The target is subunit F of the V-type ATP synthase from Candidatus Desantisbacteria, or possibly one domain of it. Its binding site combines nonpolar side chains from helices and strands with polar groups on the surrounding helices and loops.

Target sequence: MNKVAVIGVESSVLVFKFLNVDVFPVKDARGCVEVLRKIIGKYSIIFIDELFIDEASSLISESDRDIAMTIIPLPLQGRSSGNAVKRIKDFIRKAMGISVS

The binder is a 78-residue, four-helix minibinder that starts as: SELLEIILKLKKMSFEALKKEFEKLFEELDEEDKKGALKAYNFVKEWYENGEYESAKAILIILIIIAALQIEEQEAEQ

This is the structural model for those sequences.
Amino acid sequence: MNKVAVIGVESSVLVFKFLNVDVFPVKDARGCVEVLRKIIGKYSIIFIDELFIDEASSLISESDRDIAMTIIPLPLQGRSSGNAVKRIKDFIRKAMGISVS
Amino acid sequence: SELLEIILKLKKMSFEALKKEFEKLFEELDEEDKKGALKAYNFVKEWYENGEYESAKAILIILIIIAALQIEEQEAEQ
């Protein structure tokens, strides 16, 4: 059973399907809140596009339920991710490059 | 996409290699980002110890991506 969900703009979050986690694409903050209401309490961790994090956090506070659930912002877009991607590629190359070359 | 390529490559790596990389990135985070990352990382350790290997690894990969992005954002603010 999956304990991890990802909510965000479709183009940003679909790649996470390849990690075998539940992905909920939405178009805006209203859609994010609607999904969150339906899945609240069903996941241990929910990663939410930071565009929607304020609205999601407000819903969680308003819920006032004793639910052990963690909301983590996903800082997916708005800026170039070039340095982050390069940092991760360098890690992968270092960990695998020794065995290749 | 580049992110998809990265995810597929990270999936091939050992949990221990991913854990060491995350811990390295974690030390570079500011205090606010460390708080959120630590909450999620506690789930990674607990789930791995309890046999939830795929879920633990999935979170760890997502955390590496988030941490790298947060560090880039921190560096851009200087």

All structures and outcomes here come from computation, not from experiment. Each mutant is made from, and compared with, the parent sequence, meaning the best design up to that point.

## Mutant 1: Leu10Tyr, Glu21Tyr

Leu10, in binder helix 1, rests against target Ile88, Phe91 and Ile92, and Glu21, in helix 2, also meets Phe91. The double tyrosine variant is dropped, as it is predicted to bind worse. Both tyrosines keep those contacts and hydrogen bond to the target backbone, but binder Ile6, Met13 and Leu25 lose some packing. The larger rings may crowd their neighbours.

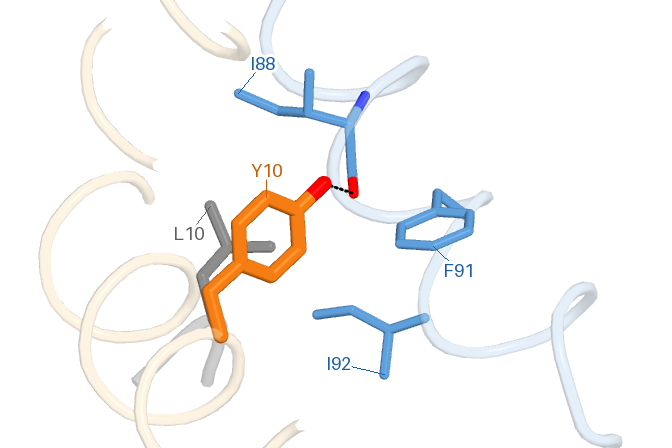
Leu10Tyr beside target Ile88, Phe91 and Ile92, with the old side chain gray, the new one orange and target residues blue. These views use one predicted model apiece and draw its polar contacts as dashes; only those that persist from model to model count as bonds in the text.

## Mutant 2: Ile62Val

Ile62, in binder helix 4, sits among target Phe16, Leu19 and Phe47. Modelled in the complex, the Ile62Val variant seems a weaker binder and is set aside. Valine still meets both phenylalanines but no longer reaches Leu19, so it probably underfills this hydrophobic pocket.

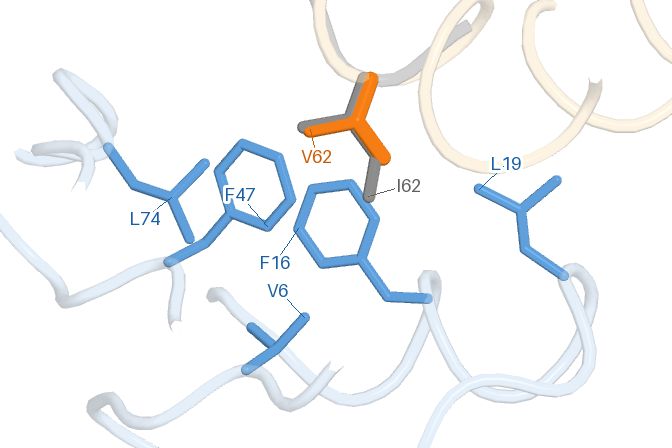
Ile62Val among target Phe16, Leu19 and Phe47.

## Mutant 3: Glu2Trp, Ile62Phe

Glu2, in binder helix 1, touches target Val85, while Ile62 occupies the pocket just described. The modelled complex suggests that these substitutions leave binding about the same, and the parent sequence stays. Trp2 remains on Val85, and Phe62 adds target Val6, Val21 and Leu74. The pocket apparently has room for a nonpolar ring, though the extra contacts bring no net benefit in this pair.

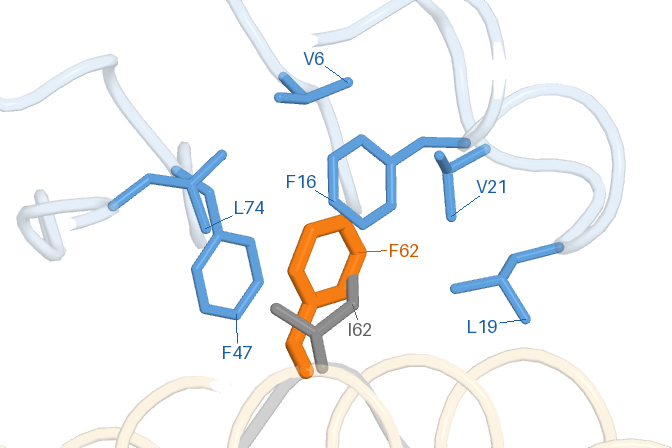
Ile62Phe with target Val6, Phe16, Leu19, Val21, Phe47 and Leu74.

## Mutant 4: Leu69Phe

Leu69, in binder helix 4, lies against target Pro75, Ser81 and Ala84. Leu69Phe outperforms the parent sequence in the prediction and is carried forward. The ring keeps Ala84 and trades the others for target Leu76, while binder Glu72 gains hydrogen bonds to Ser81 and the Ala84 backbone. The gain may reflect how the target loop settles in this particular design more than a need for an aromatic ring.

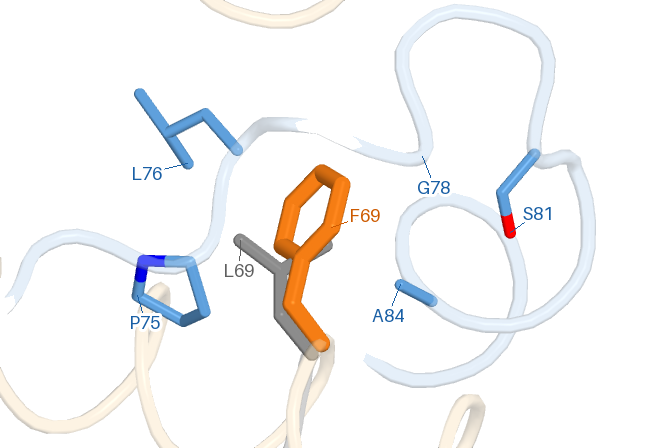
Leu69Phe near target Pro75, Leu76, Ser81 and Ala84.

## Mutant 5: Ile66Val

Ile66, in binder helix 4, contacts target Phe47, Leu74 and Pro75. With Ile66Val, predicted affinity is roughly retained, and the parent sequence stands. Valine loses Leu74, but binder Leu63 now meets Phe47, one of several nearby adjustments that may offset the missing methyl group.

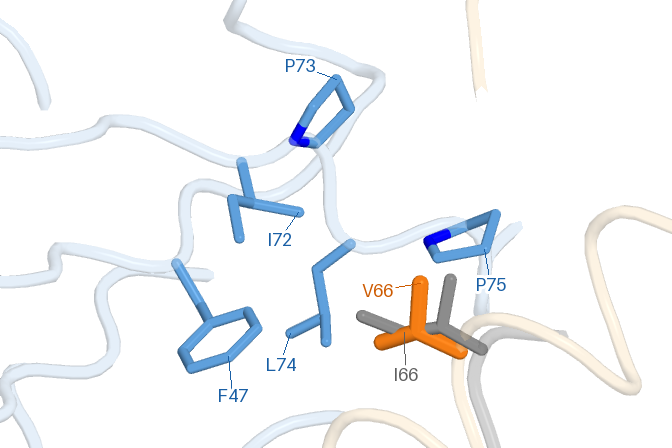
Ile66Val beside target Phe47, Leu74 and Pro75.

## Mutant 6: Glu2Trp, Ile7Tyr

In binder helix 1, Glu2 touches target Val85 and forms a salt bridge with Lys89, while Ile7 nestles against target Val15, Phe16 and Leu19. Bearing both substitutions, the binder is expected to bind less strongly, so neither is kept. Trp2 moves to target Ser80, Tyr7 keeps only Leu19, and binder Leu8 and Lys11 lose their hold on target Phe18. Since Glu2Trp is tolerated in mutant 3, the bulky, more polar tyrosine is the likelier cause, though it is not tested alone.

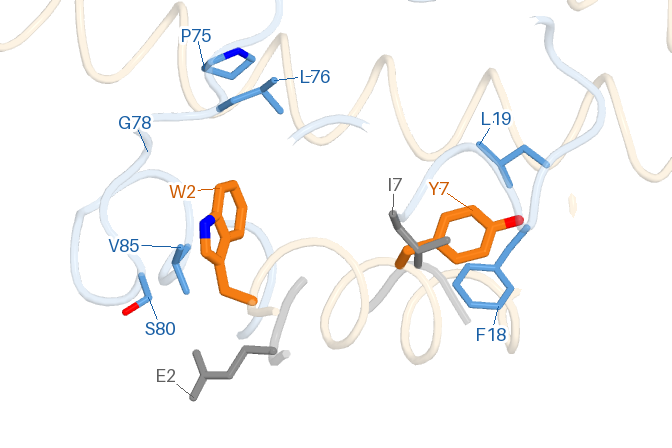
Glu2Trp and Ile7Tyr with target Phe18, Leu19, Ser80 and Val85.

## Mutant 7: Lys11Met

Lys11, in binder helix 1, lies along target Phe18 and Leu19 and hydrogen bonds to the Phe18 backbone. The Lys11Met variant is discarded, with far worse predicted binding. Methionine preserves the packing but has no amino group to donate the hydrogen bond, which suggests that this bond is an important anchor.

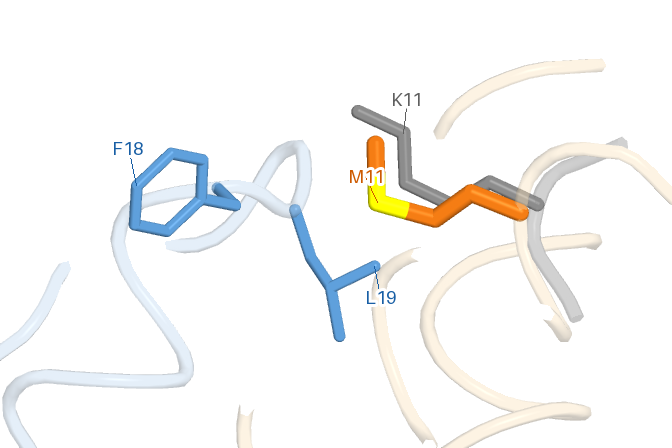
Lys11Met next to target Phe18 and Leu19.

## Mutant 8: Ala17Val, Glu73Lys

Ala17, in binder helix 2, only grazes target Phe91, and Glu73, in helix 4, sits near the like charge of target Glu50. In the modelled complex this variant appears to be a stronger binder, and it becomes the parent sequence. Val17 reaches Phe91, while Lys73 forms a salt bridge with Glu50, leans on target Pro75 and hydrogen bonds to its backbone. Fuller packing, relief of charge repulsion or both could be responsible.

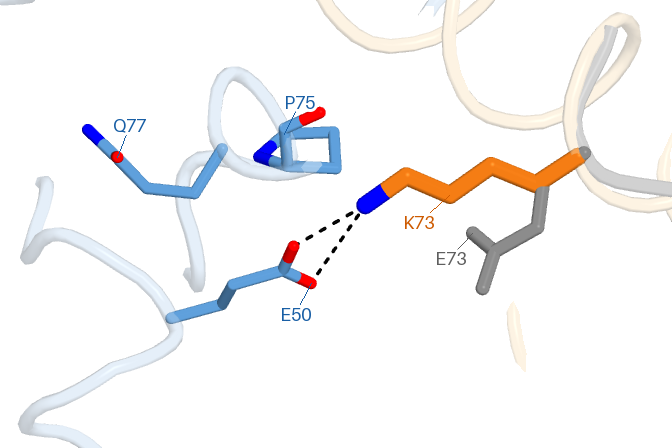
Glu73Lys with target Glu50, Pro75 and Gln77.

## Mutant 9: Lys9Leu, Ile59Gly

Lys9, in binder helix 1, touches target Ile92, and Ile59, in helix 4, touches target Val4. The model suggests that the pair tightens binding, and both substitutions are carried forward. Leu9 adds target Val100, whereas Gly59 hardly reaches Val4. Binder Lys12 gains target Met96, and binder Lys39 gains target Ile67 and a hydrogen bond to the Asp66 backbone. The binder may be settling differently, and neither substitution can be credited alone.

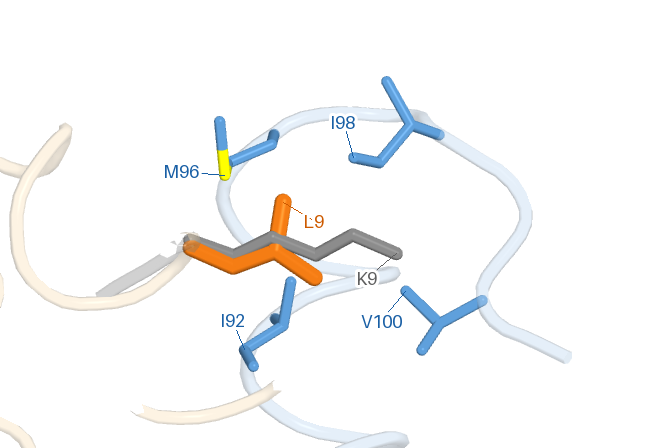
Lys9Leu among target Ile92, Met96, Ile98 and Val100.

## Mutant 10: Ile62His

Binder Ile62 is still surrounded by target Phe16, Leu19 and Phe47. With Ile62His, computed affinity falls far below that of the parent sequence, which stays. Histidine touches the same residues, so lost contacts do not explain the result. A likely cause is the cost of burying polar ring nitrogens among nonpolar side chains.

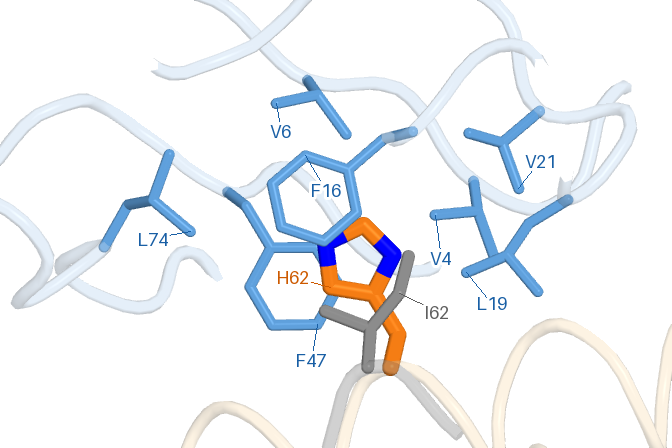
Ile62His among target Phe16, Leu19 and Phe47.

## Mutant 11: Glu2Asp, Leu4Phe

In binder helix 1, Glu2 meets target Val85 and pairs with Lys89, and Leu4 covers target Val15 and Phe18. With these substitutions, the binder is predicted to bind about as strongly, and they are not adopted. All of these contacts persist, presumably because one position stays acidic and the other hydrophobic.

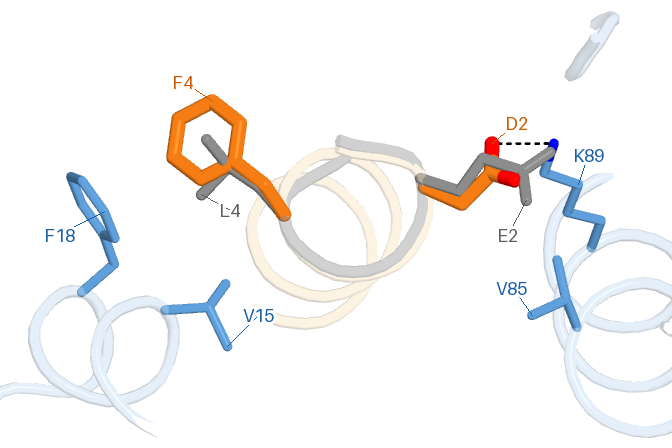
Glu2Asp and Leu4Phe with target Val15, Phe18, Val85 and Lys89.

## Mutant 12: Leu9Phe, Glu72Ser

Binder Leu9 contacts target Ile92 and Val100, while Glu72, in helix 4, hydrogen bonds to target Ser80 and the backbone of Ser81, Asn83 and Ala84. The variant shows no clear predicted gain or loss and is not kept. Phe9 exchanges Val100 for target Met96 and Ile98, and Ser72 retains only the hydrogen bond to Ala84. Either the other bonds matter little or the new packing compensates.

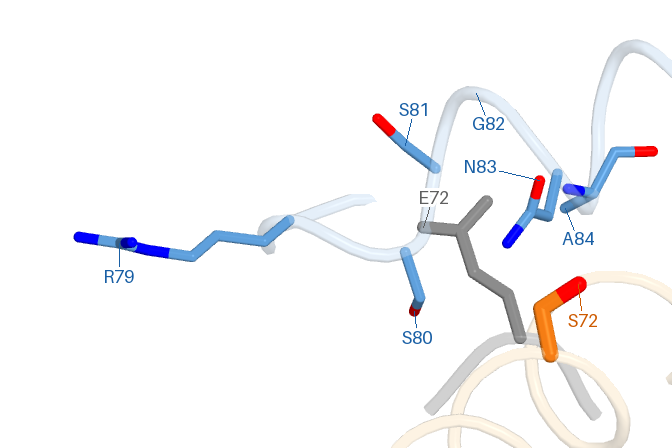
Glu72Ser beside target Ser80, Ser81, Asn83 and Ala84.

## Mutant 13: Leu10Tyr, Ala40Leu

Binder Leu10 faces target Ile88, Phe91 and Ile92, and Ala40, in helix 3, touches target Ile45. As modelled, this variant looks a far weaker binder and is rejected. Tyr10 keeps its partners and Leu40 adds target Phe47 and Ile72, yet binder Ile6 and Leu18 lose packing and Lys39 loses its bond to target Asp66. Crowding is plausible. Both mutants containing Leu10Tyr fare worse, although neither isolates it.

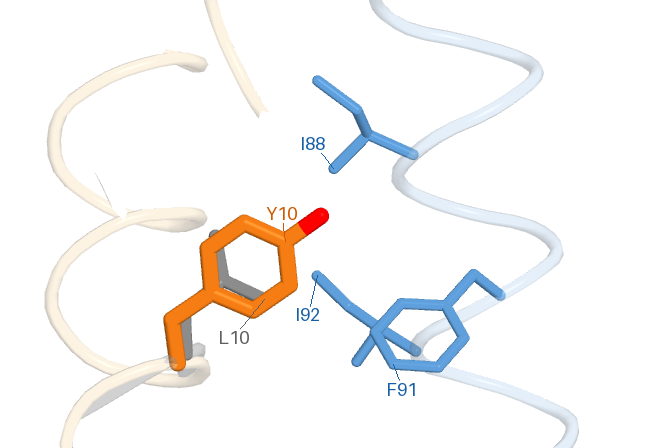
Leu10Tyr against target Ile88, Phe91 and Ile92.

## Mutant 14: Ile6Leu, Phe69Thr

Ile6, in binder helix 1, contacts target Val85, Ile88, Lys89 and Ile92, and binder Phe69 covers target Pro75, Leu76 and Ala84. The modelled complex indicates little change in binding, so the parent sequence remains. Leu6 gives up Ile92 and Thr69 keeps only Pro75. The ring seems dispensable in this background, perhaps because contacts form elsewhere, such as binder Ala40 with target Ile72.

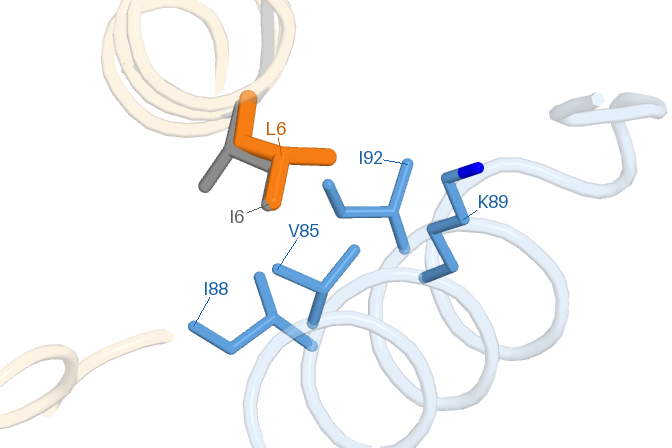
Ile6Leu with target Val85, Ile88, Lys89 and Ile92.

## Mutant 15: Lys73Gln

Binder Lys73 pairs with target Glu50 and rests on Pro75. Lys73Gln roughly matches the parent sequence in the prediction and is not taken up. Glutamine scarcely reaches either residue, while binder Glu72 gains hydrogen bonds to the target loop. The salt bridge thus looks unnecessary, and any benefit from this position in mutant 8 may come from removing the negative charge.

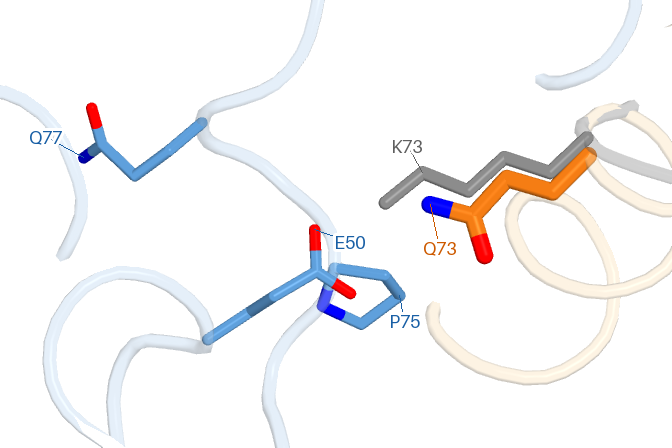
Lys73Gln near target Glu50, Pro75 and Gln77.

## Mutant 16: Leu9Lys, Phe69Leu

Both substitutions restore starting residues, replacing binder Leu9, on target Ile92 and Val100, and binder Phe69, on target Pro75, Leu76 and Ala84. Computed affinity is about the same, and the parent sequence is unchanged. The Val100 and Leu76 contacts disappear, so neither seems essential here. This hints that Ile59Gly contributes in mutant 9, but the contacts do not explain why Phe69 can now be given up.

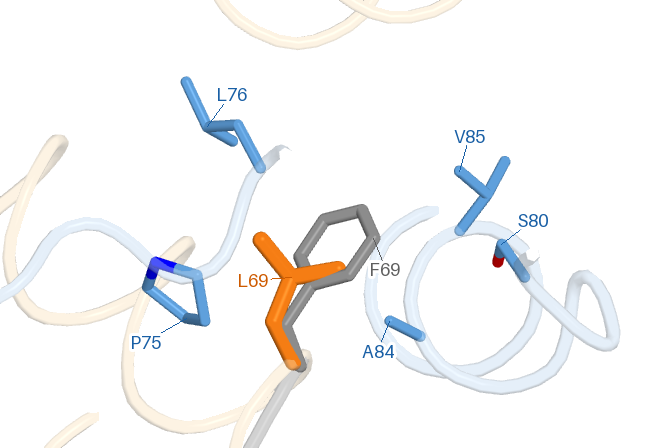
Phe69Leu beside target Pro75, Leu76 and Ala84.

## Mutant 17: Ala58Leu

Ala58, in binder helix 4, makes only glancing contact with target Leu19 and Val21. Carrying Ala58Leu, the binder is expected to bind less strongly, so alanine stays. Leucine presses against Leu19, but binder Glu54 loses its hydrogen bond to target Asn20. The added bulk may disturb this polar contact.

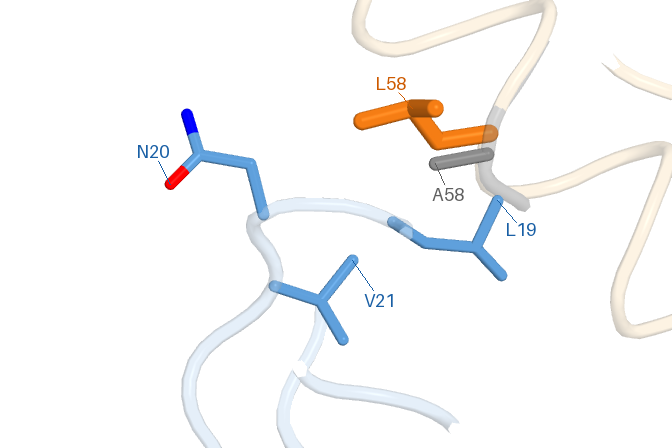
Ala58Leu with target Leu19, Asn20 and Val21.

## Mutant 18: Glu5Tyr, Glu75Asp

Glu5, in binder helix 1, just skims target Lys89, Val100 and Ser101, while Glu75, in helix 4, forms a salt bridge with target Arg87. The variant brings no evident gain or loss in predicted binding and is not kept. Tyr5 only brushes Val100, and the shorter Asp75 loses the salt bridge. Both positions are probably peripheral.

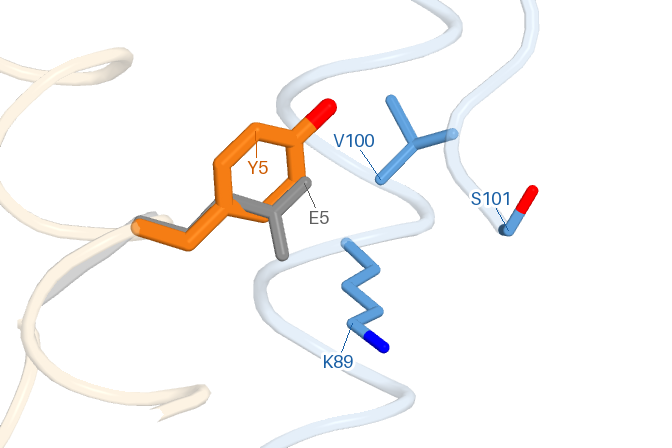
Glu5Tyr near target Lys89, Val100 and Ser101.

## The resulting design

The best design comes from mutant 9 and carries Lys9Leu, Ala17Val, Ile59Gly, Leu69Phe and Glu73Lys. It is predicted to bind far better than the starting design, and its interface is modelled with confidence.

Final sequence: SELLEIILLLKKMSFEVLKKEFEKLFEELDEEDKKGALKAYNFVKEWYENGEYESAKAGLIILIIIAAFQIEKQEAEQ

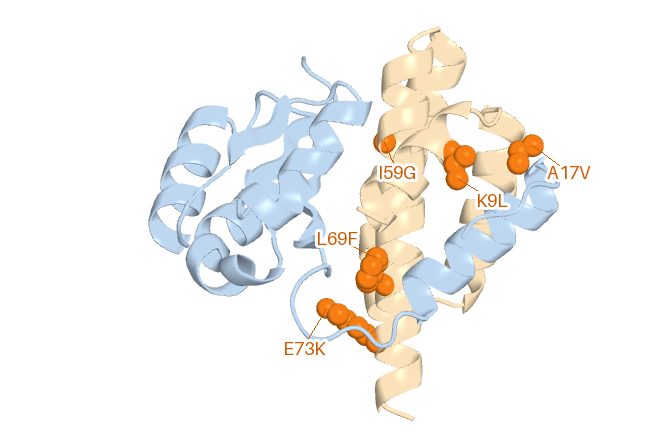
The whole final complex, with the target pale blue, the binder pale orange and side chains that differ from the start as orange spheres.

## What this target wants from a binder

The predictions favor a broad hydrophobic interface. Binder Ile7, Ile62 and Ile66 cover the patch around target Phe16, Leu19 and Phe47, while binder Ile6, Leu10, Met13 and Val17 line the target helix bearing Ile88, Phe91 and Ile92. Binder Phe43 and Trp47 cover target Ile45 and its surroundings, though neither is varied here.

The clearest preferences are at binder position 62, for a nonpolar side chain at least as large as isoleucine, and at position 11, for a lysine that can hydrogen bond to the target Phe18 backbone. Position 73 accepts a positive or neutral residue near target Glu50, and positions 2, 9 and 69 tolerate varied side chains in the combinations tried.

The predictions argue against histidine or valine at binder position 62, loss of the donor at 11 and added bulk at 58. Paired substitutions also cast suspicion on tyrosine at 7, 10 or 21 and leucine at 40. A larger side chain often adds contacts without improving predicted binding, so it should also be judged by what its neighbours lose.